Fitting a nanobody against the strands of an ATP synthase epsilon subunit

A surface made of beta strands poses an awkward chemical problem: its backbone groups need hydrogen-bond partners, while charged and greasy side chains sit close together and need different neighbours. Here that surface belongs to F0F1 ATP synthase subunit epsilon from an Omnitrophica bacterium, and the binder is a nanobody. Every structure and binding effect described here is predicted by computation, not measured.

Target sequence: MEPFYELKVLTPKGAVYAGQVIHALVPAEDGFIGVLANHAPYVSSSSGGRFEVRERNDHLIKFRAGAGFFEVANNQATFFTQTWEPL

Starting nanobody: EVQLVESGGGLVQAGGSLRLSCAASGRTDSTVFMGWFRQAPGKERTFVARINWNVGYTYYADSVKGRFTISRDNAKNTVYLQMNSLKPEDTAIYYCAATVAELGRPITNYWGQGTQVTVSS

Here is the predicted structure of the unmutated complex.
Amino acid sequence: MEPFYELKVLTPKGAVYAGQVIHALVPAEDGFIGVLANHAPYVSSSSGGRFEVRERNDHLIKFRAGAGFFEVANNQATFFTQTWEPL
Amino acid sequence: EVQLVESGGGLVQAGGSLRLSCAASGRTDSTVFMGWFRQAPGKERTFVARINWNVGYTYYADSVKGRFTISRDNAKNTVYLQMNSLKPEDTAIYYCAATVAELGRPITNYWGQGTQVTVSS
Repeated sequence: MEPFYELKVLTPKGAVYAGQVIHALVPAEDGFIGVLANHAPYVSSSSGGRFEVRERNDHLIKFRAGAGFFEVANNQATFFTQTWEPL
Repeated sequence: EVQLVESGGGLVQAGGSLRLSCAASGRTDSTVFMGWFRQAPGKERTFVARINWNVGYTYYADSVKGRFTISRDNAKNTVYLQMNSLKPEDTAIYYCAATVAELGRPITNYWGQGTQVTVSS
């Protein structure tokens, strides 16, 4: 079984994603980063962009996120963003 | 605590339709998804469909795309699964699920008791 972490995506209008994921492609300050389970503590601002999530069932989900910031530690990740649109 | 009550299951001929309902009670401010999973005899529970509670985005397993439609009524805290063009392989116990996410807390999933759907040839 592949390791996984919890990912939440929150907007001012409420939570728009929550799930157990094995990988996320996150639009961070210095470009896109790939986030796997057991990632070191990390915080970054984001200008928004493509956001991809691979869930434990191997399903790939693609979104466009607005500006915000991302944090991960202890297999708990949160992306705070203004907008969230399916692709 | 979120409590989920399914209804609408039953016996139907292949090619027929059913509409499942799931009423949620308890707490919904932090509800991210509501949706449906199913478990066929001798098989593991598998994803069917879900809807994002706050924005209405829907998502379907490949096996049901084009035949099933998930919808919500936010005023009633209820989700529906319209199942059309039913096939014998759709036979399963259908479970309503709700995913709740609060800042600073683990993601929590709540499950209903399940409703049986049986599709005969």

Numbering runs sequentially along each chain, not by an antibody scheme. The changes are all in the nanobody's binding loops, CDR1 to CDR3. Each variant is compared with the baseline, the best design up to that point.

The first variant changes leucine 103 to proline and isoleucine 107 to tyrosine, both in CDR3. Leu103 rests against target Leu10 and Phe80, while Ile107 lies across target Glu6, Lys8, Ala18 and Gly19 and hydrogen-bonds to Glu6 through its backbone. The result is a large predicted loss, with no reliable pose. Proline may distort the loop, or the tyrosine ring may be too bulky.

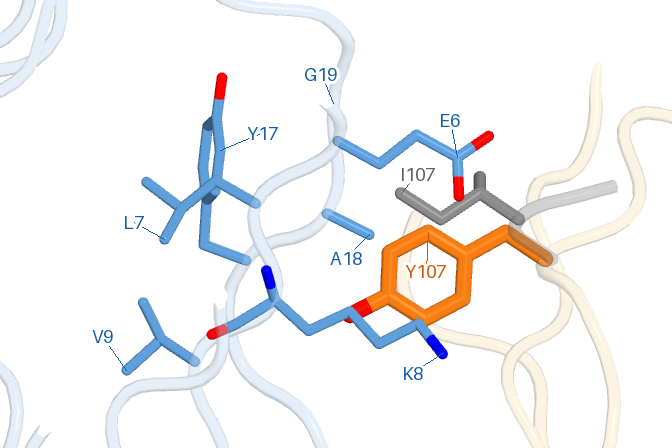
Isoleucine 107 (gray) to tyrosine (orange), overlaid on the baseline pose, with target residues including Glu6, Lys8 and Ala18 in blue. Here and below, any dashes link polar atoms that lie close in one sampled model; some don't hold up in repeat predictions, and the text doesn't count them.

In CDR1, the next variant takes valine 32 to asparagine and phenylalanine 33 to tyrosine. Val32 covers the target stretch from Ala15 to Ala18, and Phe33 meets target Tyr17. Predicted affinity is far lower, and the placement becomes uncertain. Both changes put polar groups into nonpolar contacts, which could cost water interactions without replacing them.

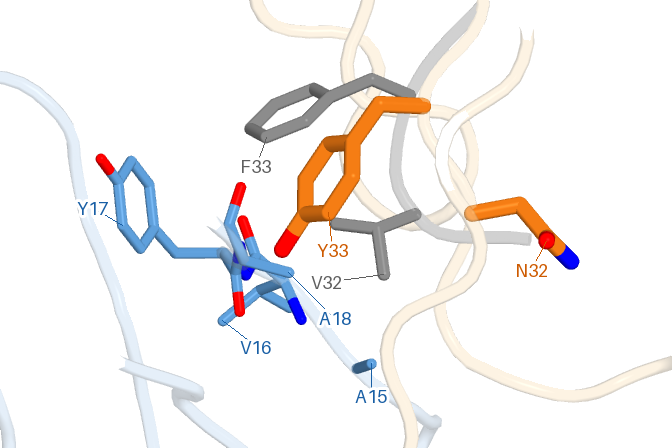
Valine 32 to asparagine and phenylalanine 33 to tyrosine, overlaid on the baseline pose beside target Ala15 to Ala18.

Arginine 50 to tyrosine comes with valine 55 to glycine, both in CDR2. Arg50 forms a salt bridge with target Glu55, and the nanobody's Val55 just grazes target Val16. The pair is predicted to diminish binding. No dependable pose emerges, but tyrosine cannot supply the positive charge, and glycine may loosen the loop.

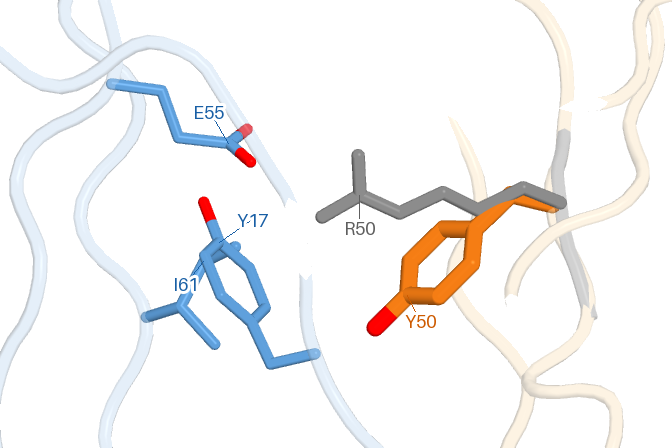
Arginine 50 to tyrosine, overlaid on the baseline pose near target Tyr17, Glu55 and Ile61.

Another variant combines asparagine 52 to valine in CDR2 with arginine 105 to glutamate in CDR3. Asn52 touches target Val16 and hydrogen-bonds to its backbone, while the backbone of Arg105 bonds to target Lys8. This gives a predicted gain, and both changes enter the baseline. Val52 keeps the Val16 contact without the hydrogen bond, Glu105 keeps the backbone bond, and the nanobody's Asn54 picks up target Lys13. Valine may be a better neighbour for another valine, and removing a positive charge near Lys8 may help, but neither change is tested alone.

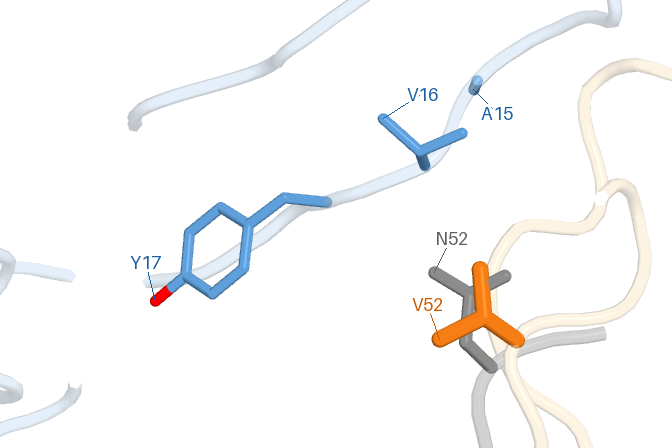
Asparagine 52 to valine, with target Ala15, Val16 and Tyr17.

From that baseline come valine 32 to leucine and isoleucine 107 to threonine. Val32 sits over target Ala15 to Ala18, and Ile107 over the patch around target Glu6 and Lys8. The predicted loss is large, and the complex cannot be placed with confidence. Leucine may overfill one site, while threonine offers the other less nonpolar surface.

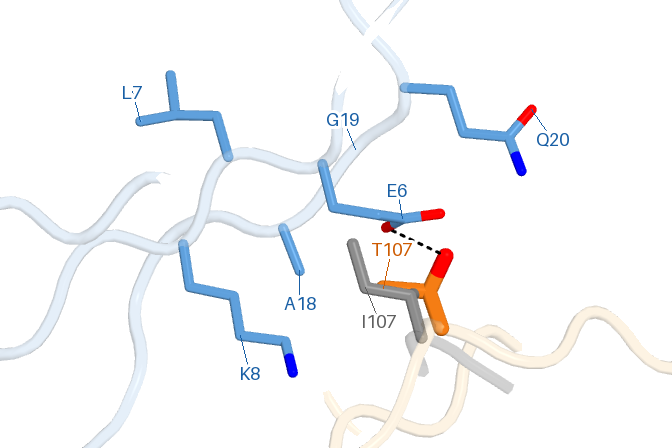
Isoleucine 107 to threonine, near target Glu6, Lys8, Ala18 and Gly19.

Tyrosine 57 to arginine in CDR2 is paired with glutamate 105 to proline. Tyr57 now leans on target Glu85 and Pro86, and Glu105 makes the backbone bond to target Lys8. Predicted affinity falls sharply, leaving no trustworthy pose. Proline has no backbone NH and restricts the loop, so it could disturb that bond, and arginine gives up the ring against Pro86.

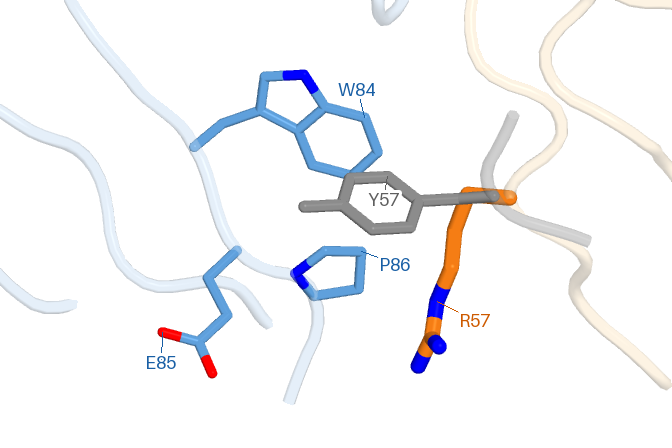
Tyrosine 57 to arginine, beside target Trp84, Glu85 and Pro86.

The next changes are arginine 50 to tryptophan and isoleucine 107 to glutamate. In this baseline Arg50 only brushes target Glu55 and Ile61, while Ile107 keeps its Glu6 and Lys8 patch. Predicted affinity is lower, and the pose is unresolved. Glutamate might pair with Lys8 but would also be close to the like charge of Glu6, and tryptophan adds considerable bulk.

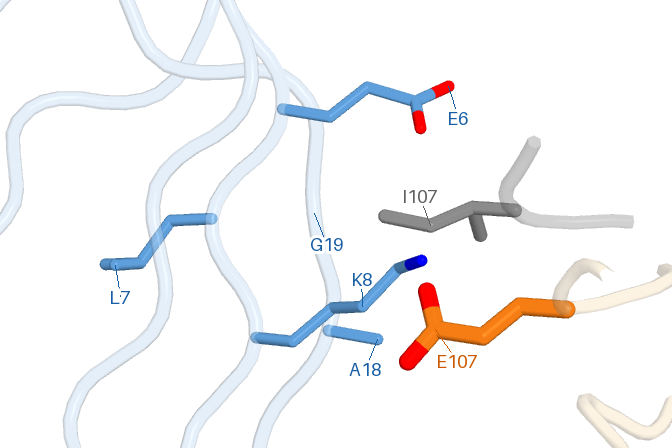
Isoleucine 107 to glutamate, overlaid on the baseline pose near target Glu6, Lys8 and Ala18.

Within CDR3, one variant changes threonine 99 to glycine and leucine 103 to phenylalanine. Thr99 makes glancing contact with target Ala18, and Leu103 rests on target Leu10. Together they are predicted to diminish binding greatly. Without a credible pose the cause is open, though glycine may make the loop too flexible or the ring may not fit.

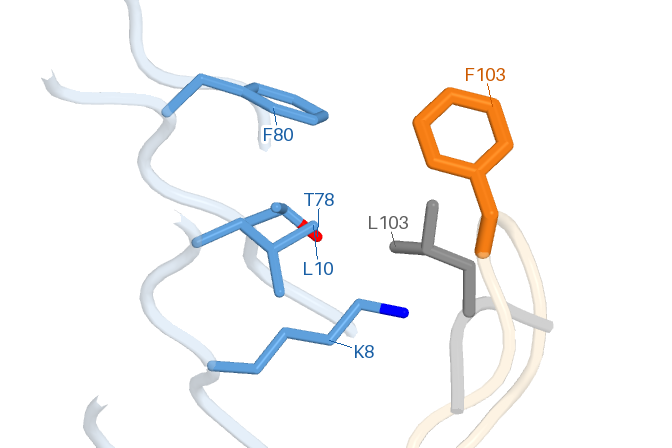
Leucine 103 to phenylalanine, among target Lys8, Leu10, Thr78 and Phe80.

Valine 52 to leucine and glutamate 105 to alanine alter the contact with target Val16 and the residue whose backbone bonds to target Lys8. The outcome is a predicted loss, with no settled placement. Alanine can still make a backbone bond, so the missing negative charge or leucine's longer shape may be responsible.

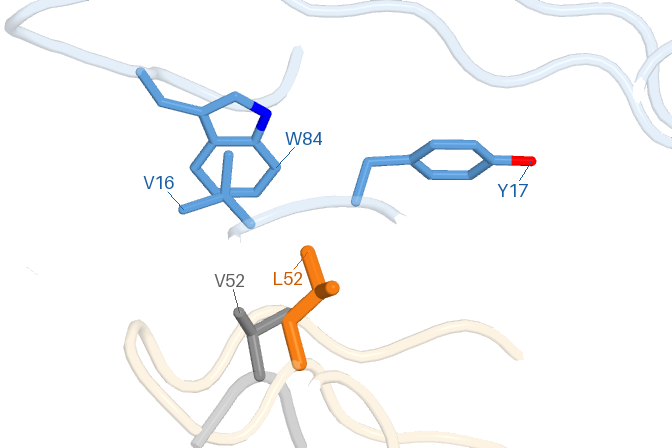
Valine 52 to leucine, near target Val16, Tyr17 and Trp84.

Next, valine 32 to phenylalanine accompanies tyrosine 57 to valine. The old residues touch target Ala15 to Ala18 and target Glu85 and Pro86, respectively. Predicted affinity is much lower, and no reliable complex forms in the model. The ring may crowd the strand at position 32, while valine may fall short of Pro86.

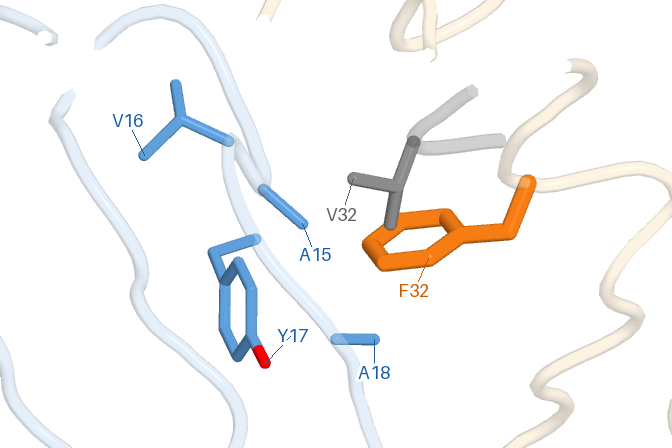
Valine 32 to phenylalanine, against target Ala15 to Ala18.

Threonine 99 to alanine is tried with alanine 101 to serine in CDR3. Thr99 skims target Ala18, and Ala101 sits against target Lys8. A large predicted loss follows, and the pose is uncertain. The contacts do little to explain so big an effect from such small changes.

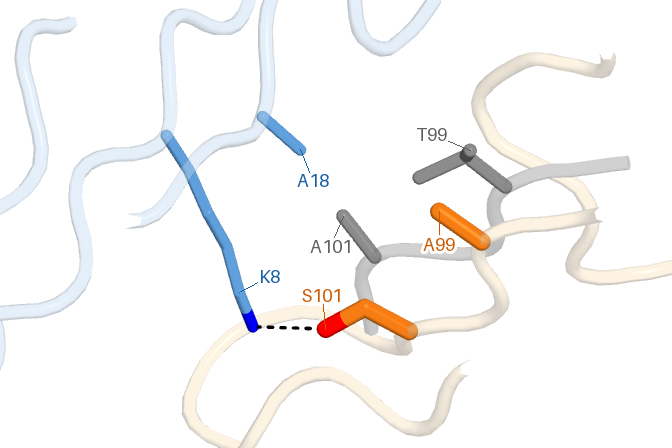
Threonine 99 to alanine and alanine 101 to serine, with target Lys8 and Ala18.

Glutamate 105 to serine and isoleucine 107 to proline involve two residues whose backbones bond to the target, at Lys8 and Glu6. This combination is predicted to diminish binding severely and yields no convincing pose. Proline could break the backbone pairing along the strand, and serine also removes the charge near Lys8.

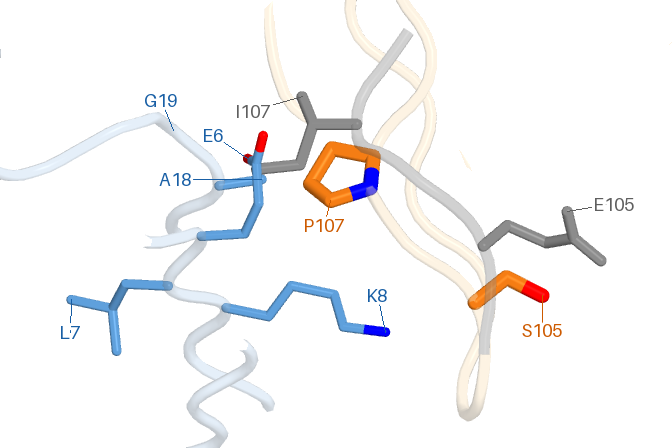
Glutamate 105 to serine and isoleucine 107 to proline, along target Glu6, Leu7 and Lys8.

The following variant has phenylalanine 33 to isoleucine and tyrosine 57 to leucine. Phe33 contacts target Tyr17, and Tyr57 contacts target Glu85 and Pro86. Predicted affinity drops steeply, with the placement left in doubt. Both replacements are hydrophobic, which suggests that the flat shape or reach of at least one ring matters.

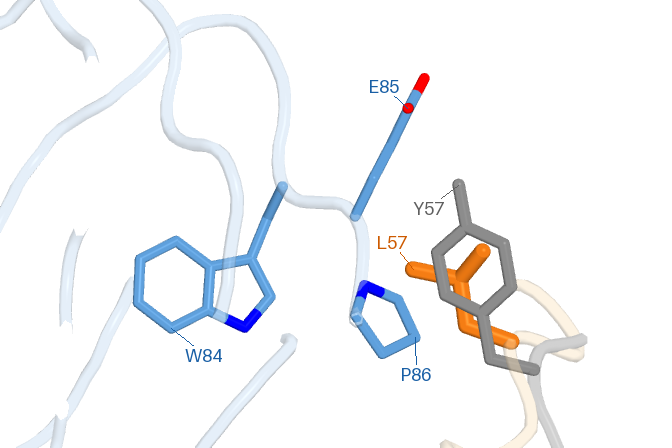
Tyrosine 57 to leucine, next to target Trp84, Glu85 and Pro86.

Tyrosine 57 to phenylalanine goes with isoleucine 107 to methionine, again at the target's Glu85 and Pro86 and its Glu6 and Lys8 patch. There is a predicted loss, and no firm pose. The ring survives, so the cost may lie in the missing hydroxyl or in trading a branched side chain for a flexible one.

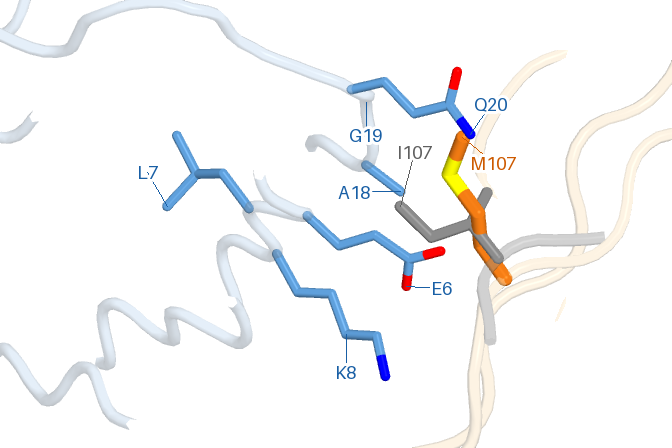
Isoleucine 107 to methionine, near target Glu6, Lys8, Ala18 and Gly19.

Valine 32 to isoleucine and isoleucine 107 to valine add one carbon over target Ala15 to Ala18 and remove one beside target Glu6 and Lys8. The predicted loss is large, and the pose cannot be trusted. Since polarity and branching are preserved, at least one site seems sensitive to exact size.

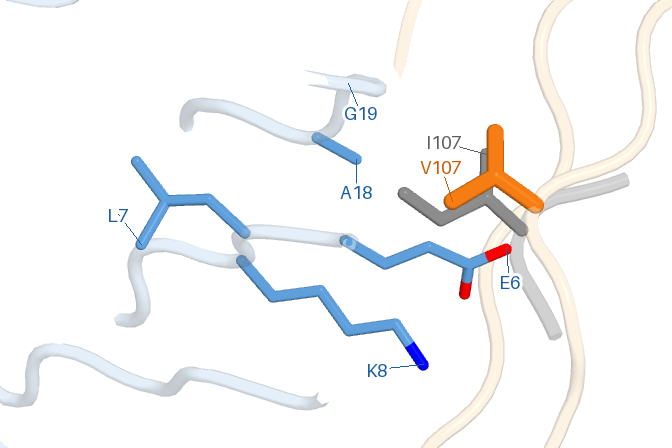
Isoleucine 107 to valine, with target Glu6, Lys8, Ala18 and Gly19.

At those same two contacts, another variant makes valine 32 to serine and isoleucine 107 to lysine. Predicted affinity is far below the baseline's, without a clear placement. Serine offers less nonpolar surface, and lysine, though it could pair with target Glu6, brings a positive charge close to target Lys8.

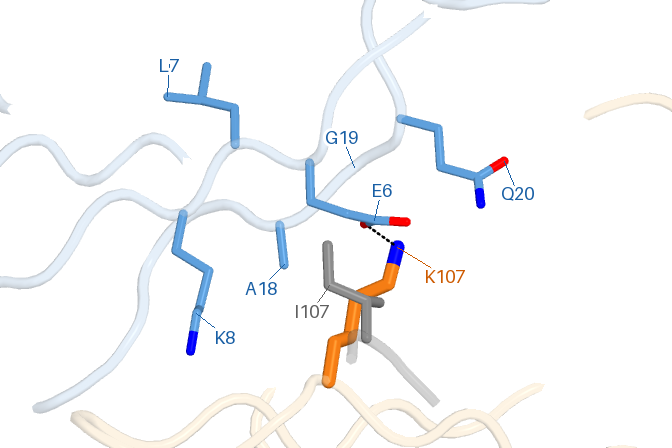
Isoleucine 107 to lysine, near target Glu6, Lys8 and Gly19.

Asparagine 54 to valine in CDR2 is combined with glycine 104 to asparagine in CDR3. Asn54 touches target Lys13 and Gly14 and hydrogen-bonds to the backbone of Ala15, while Gly104 only grazes target Lys8. The pair is predicted to boost binding greatly and becomes the baseline. Val54 keeps Lys13 and Gly14 but loses the hydrogen bond, and Asn104 still hardly meets Lys8. The nanobody's Val55 and Tyr57 both gain target Trp84, giving up Val16 and Glu85 respectively, and Leu103 leaves target Leu10. CDR2 may be settling into better nonpolar contact with the tryptophan, although Asn104 could also help by shaping CDR3.

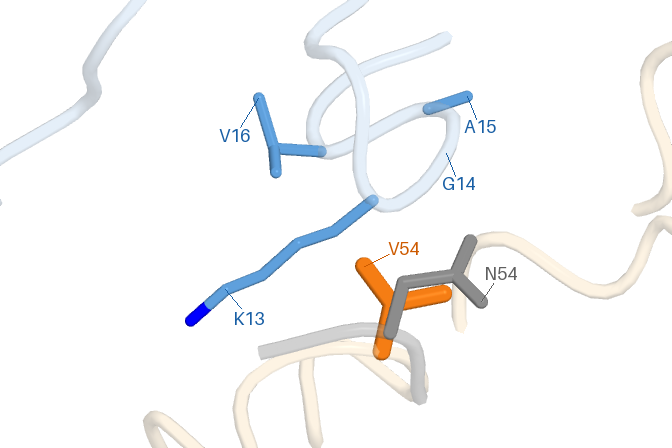
Asparagine 54 to valine, beside target Lys13, Gly14, Ala15 and Val16.

On this baseline, valine 32 to threonine is paired with alanine 101 to isoleucine. Val32 still covers target Ala15 to Ala18, and Ala101 abuts target Lys8. The result is a large predicted loss with no dependable pose. Threonine is close to valine in shape but adds a hydroxyl, and isoleucine may be too big beside Lys8.

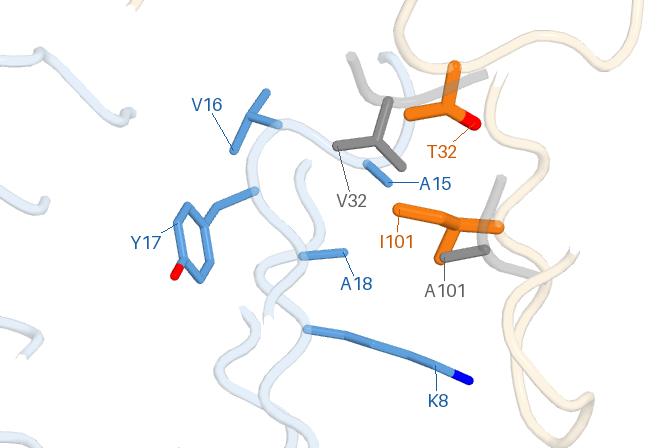
Valine 32 to threonine and alanine 101 to isoleucine, with target Lys8 and Ala15 to Ala18.

Valine 32 to glycine comes with leucine 103 to isoleucine. Val32 spans its usual strand segment, and Leu103 now rests on target Phe80. Predicted affinity is much lower. Gly32 retains only a faint touch on target Ala15, and Val54 loses target Lys13, while Ile103 reaches both Leu10 and Phe80 and Phe33 gains target Ala18. The lost valine contacts probably outweigh these additions, though the two changes are not separated.

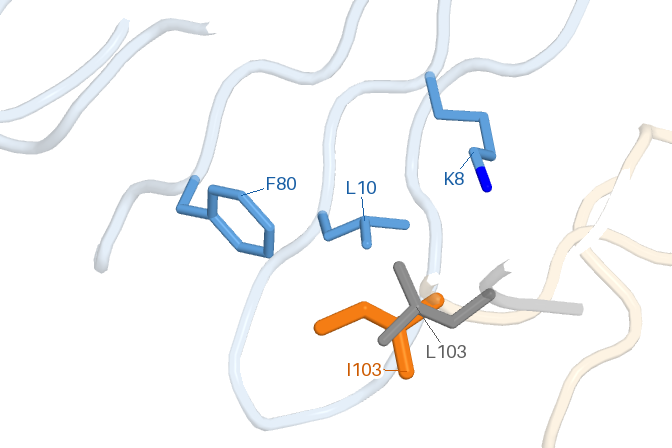
Leucine 103 to isoleucine, among target Lys8, Leu10 and Phe80.

The best design overall carries asparagine 52 to valine, asparagine 54 to valine, glycine 104 to asparagine and arginine 105 to glutamate. Its predicted affinity is far higher than that of the starting nanobody, and its modelled interface is moderately confident.

Final nanobody: EVQLVESGGGLVQAGGSLRLSCAASGRTDSTVFMGWFRQAPGKERTFVARIVWVVGYTYYADSVKGRFTISRDNAKNTVYLQMNSLKPEDTAIYYCAATVAELNEPITNYWGQGTQVTVSS

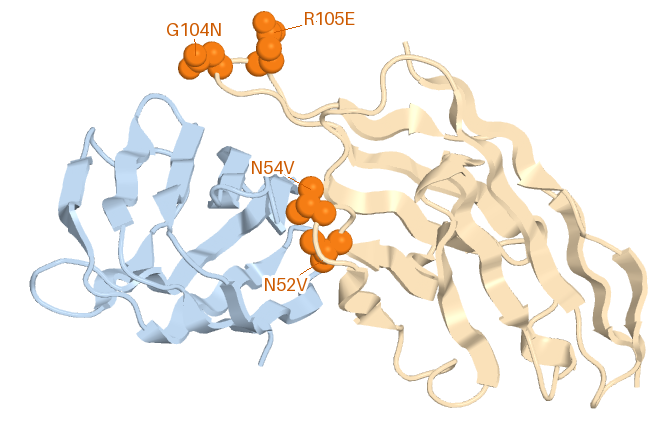
The final complex, with the target in pale blue, the nanobody in pale orange and the side chains that differ from the start as orange spheres.

Because every variant changes two residues, what this target wants has to be inferred from patterns. The predictions favor Val32 over target Ala15 to Ala18 and Ile107 over target Glu6, Lys8, Ala18 and Gly19, since every variant replacing either fares worse. They favor CDR3 backbone hydrogen bonds from positions 102 and 105 to target Lys8 and from 107 to target Glu6, with a small Ala101, Leu103 against target Phe80, and Asn104 and Glu105 alongside.

Elsewhere, the predictions favor compact nonpolar valines at 52, 54 and 55, facing target Val16, Lys13 and Gly14, and Trp84 respectively. They also favor Phe33 against target Tyr17, Tyr57 against target Trp84 and Pro86, and Arg50 in a salt bridge with target Glu55, with Tyr59 touching target Ile61 nearby. They argue against proline in the contacting stretch of CDR3, removing the rings at 33 and 57, and altering the size or polarity of residues 32 and 107.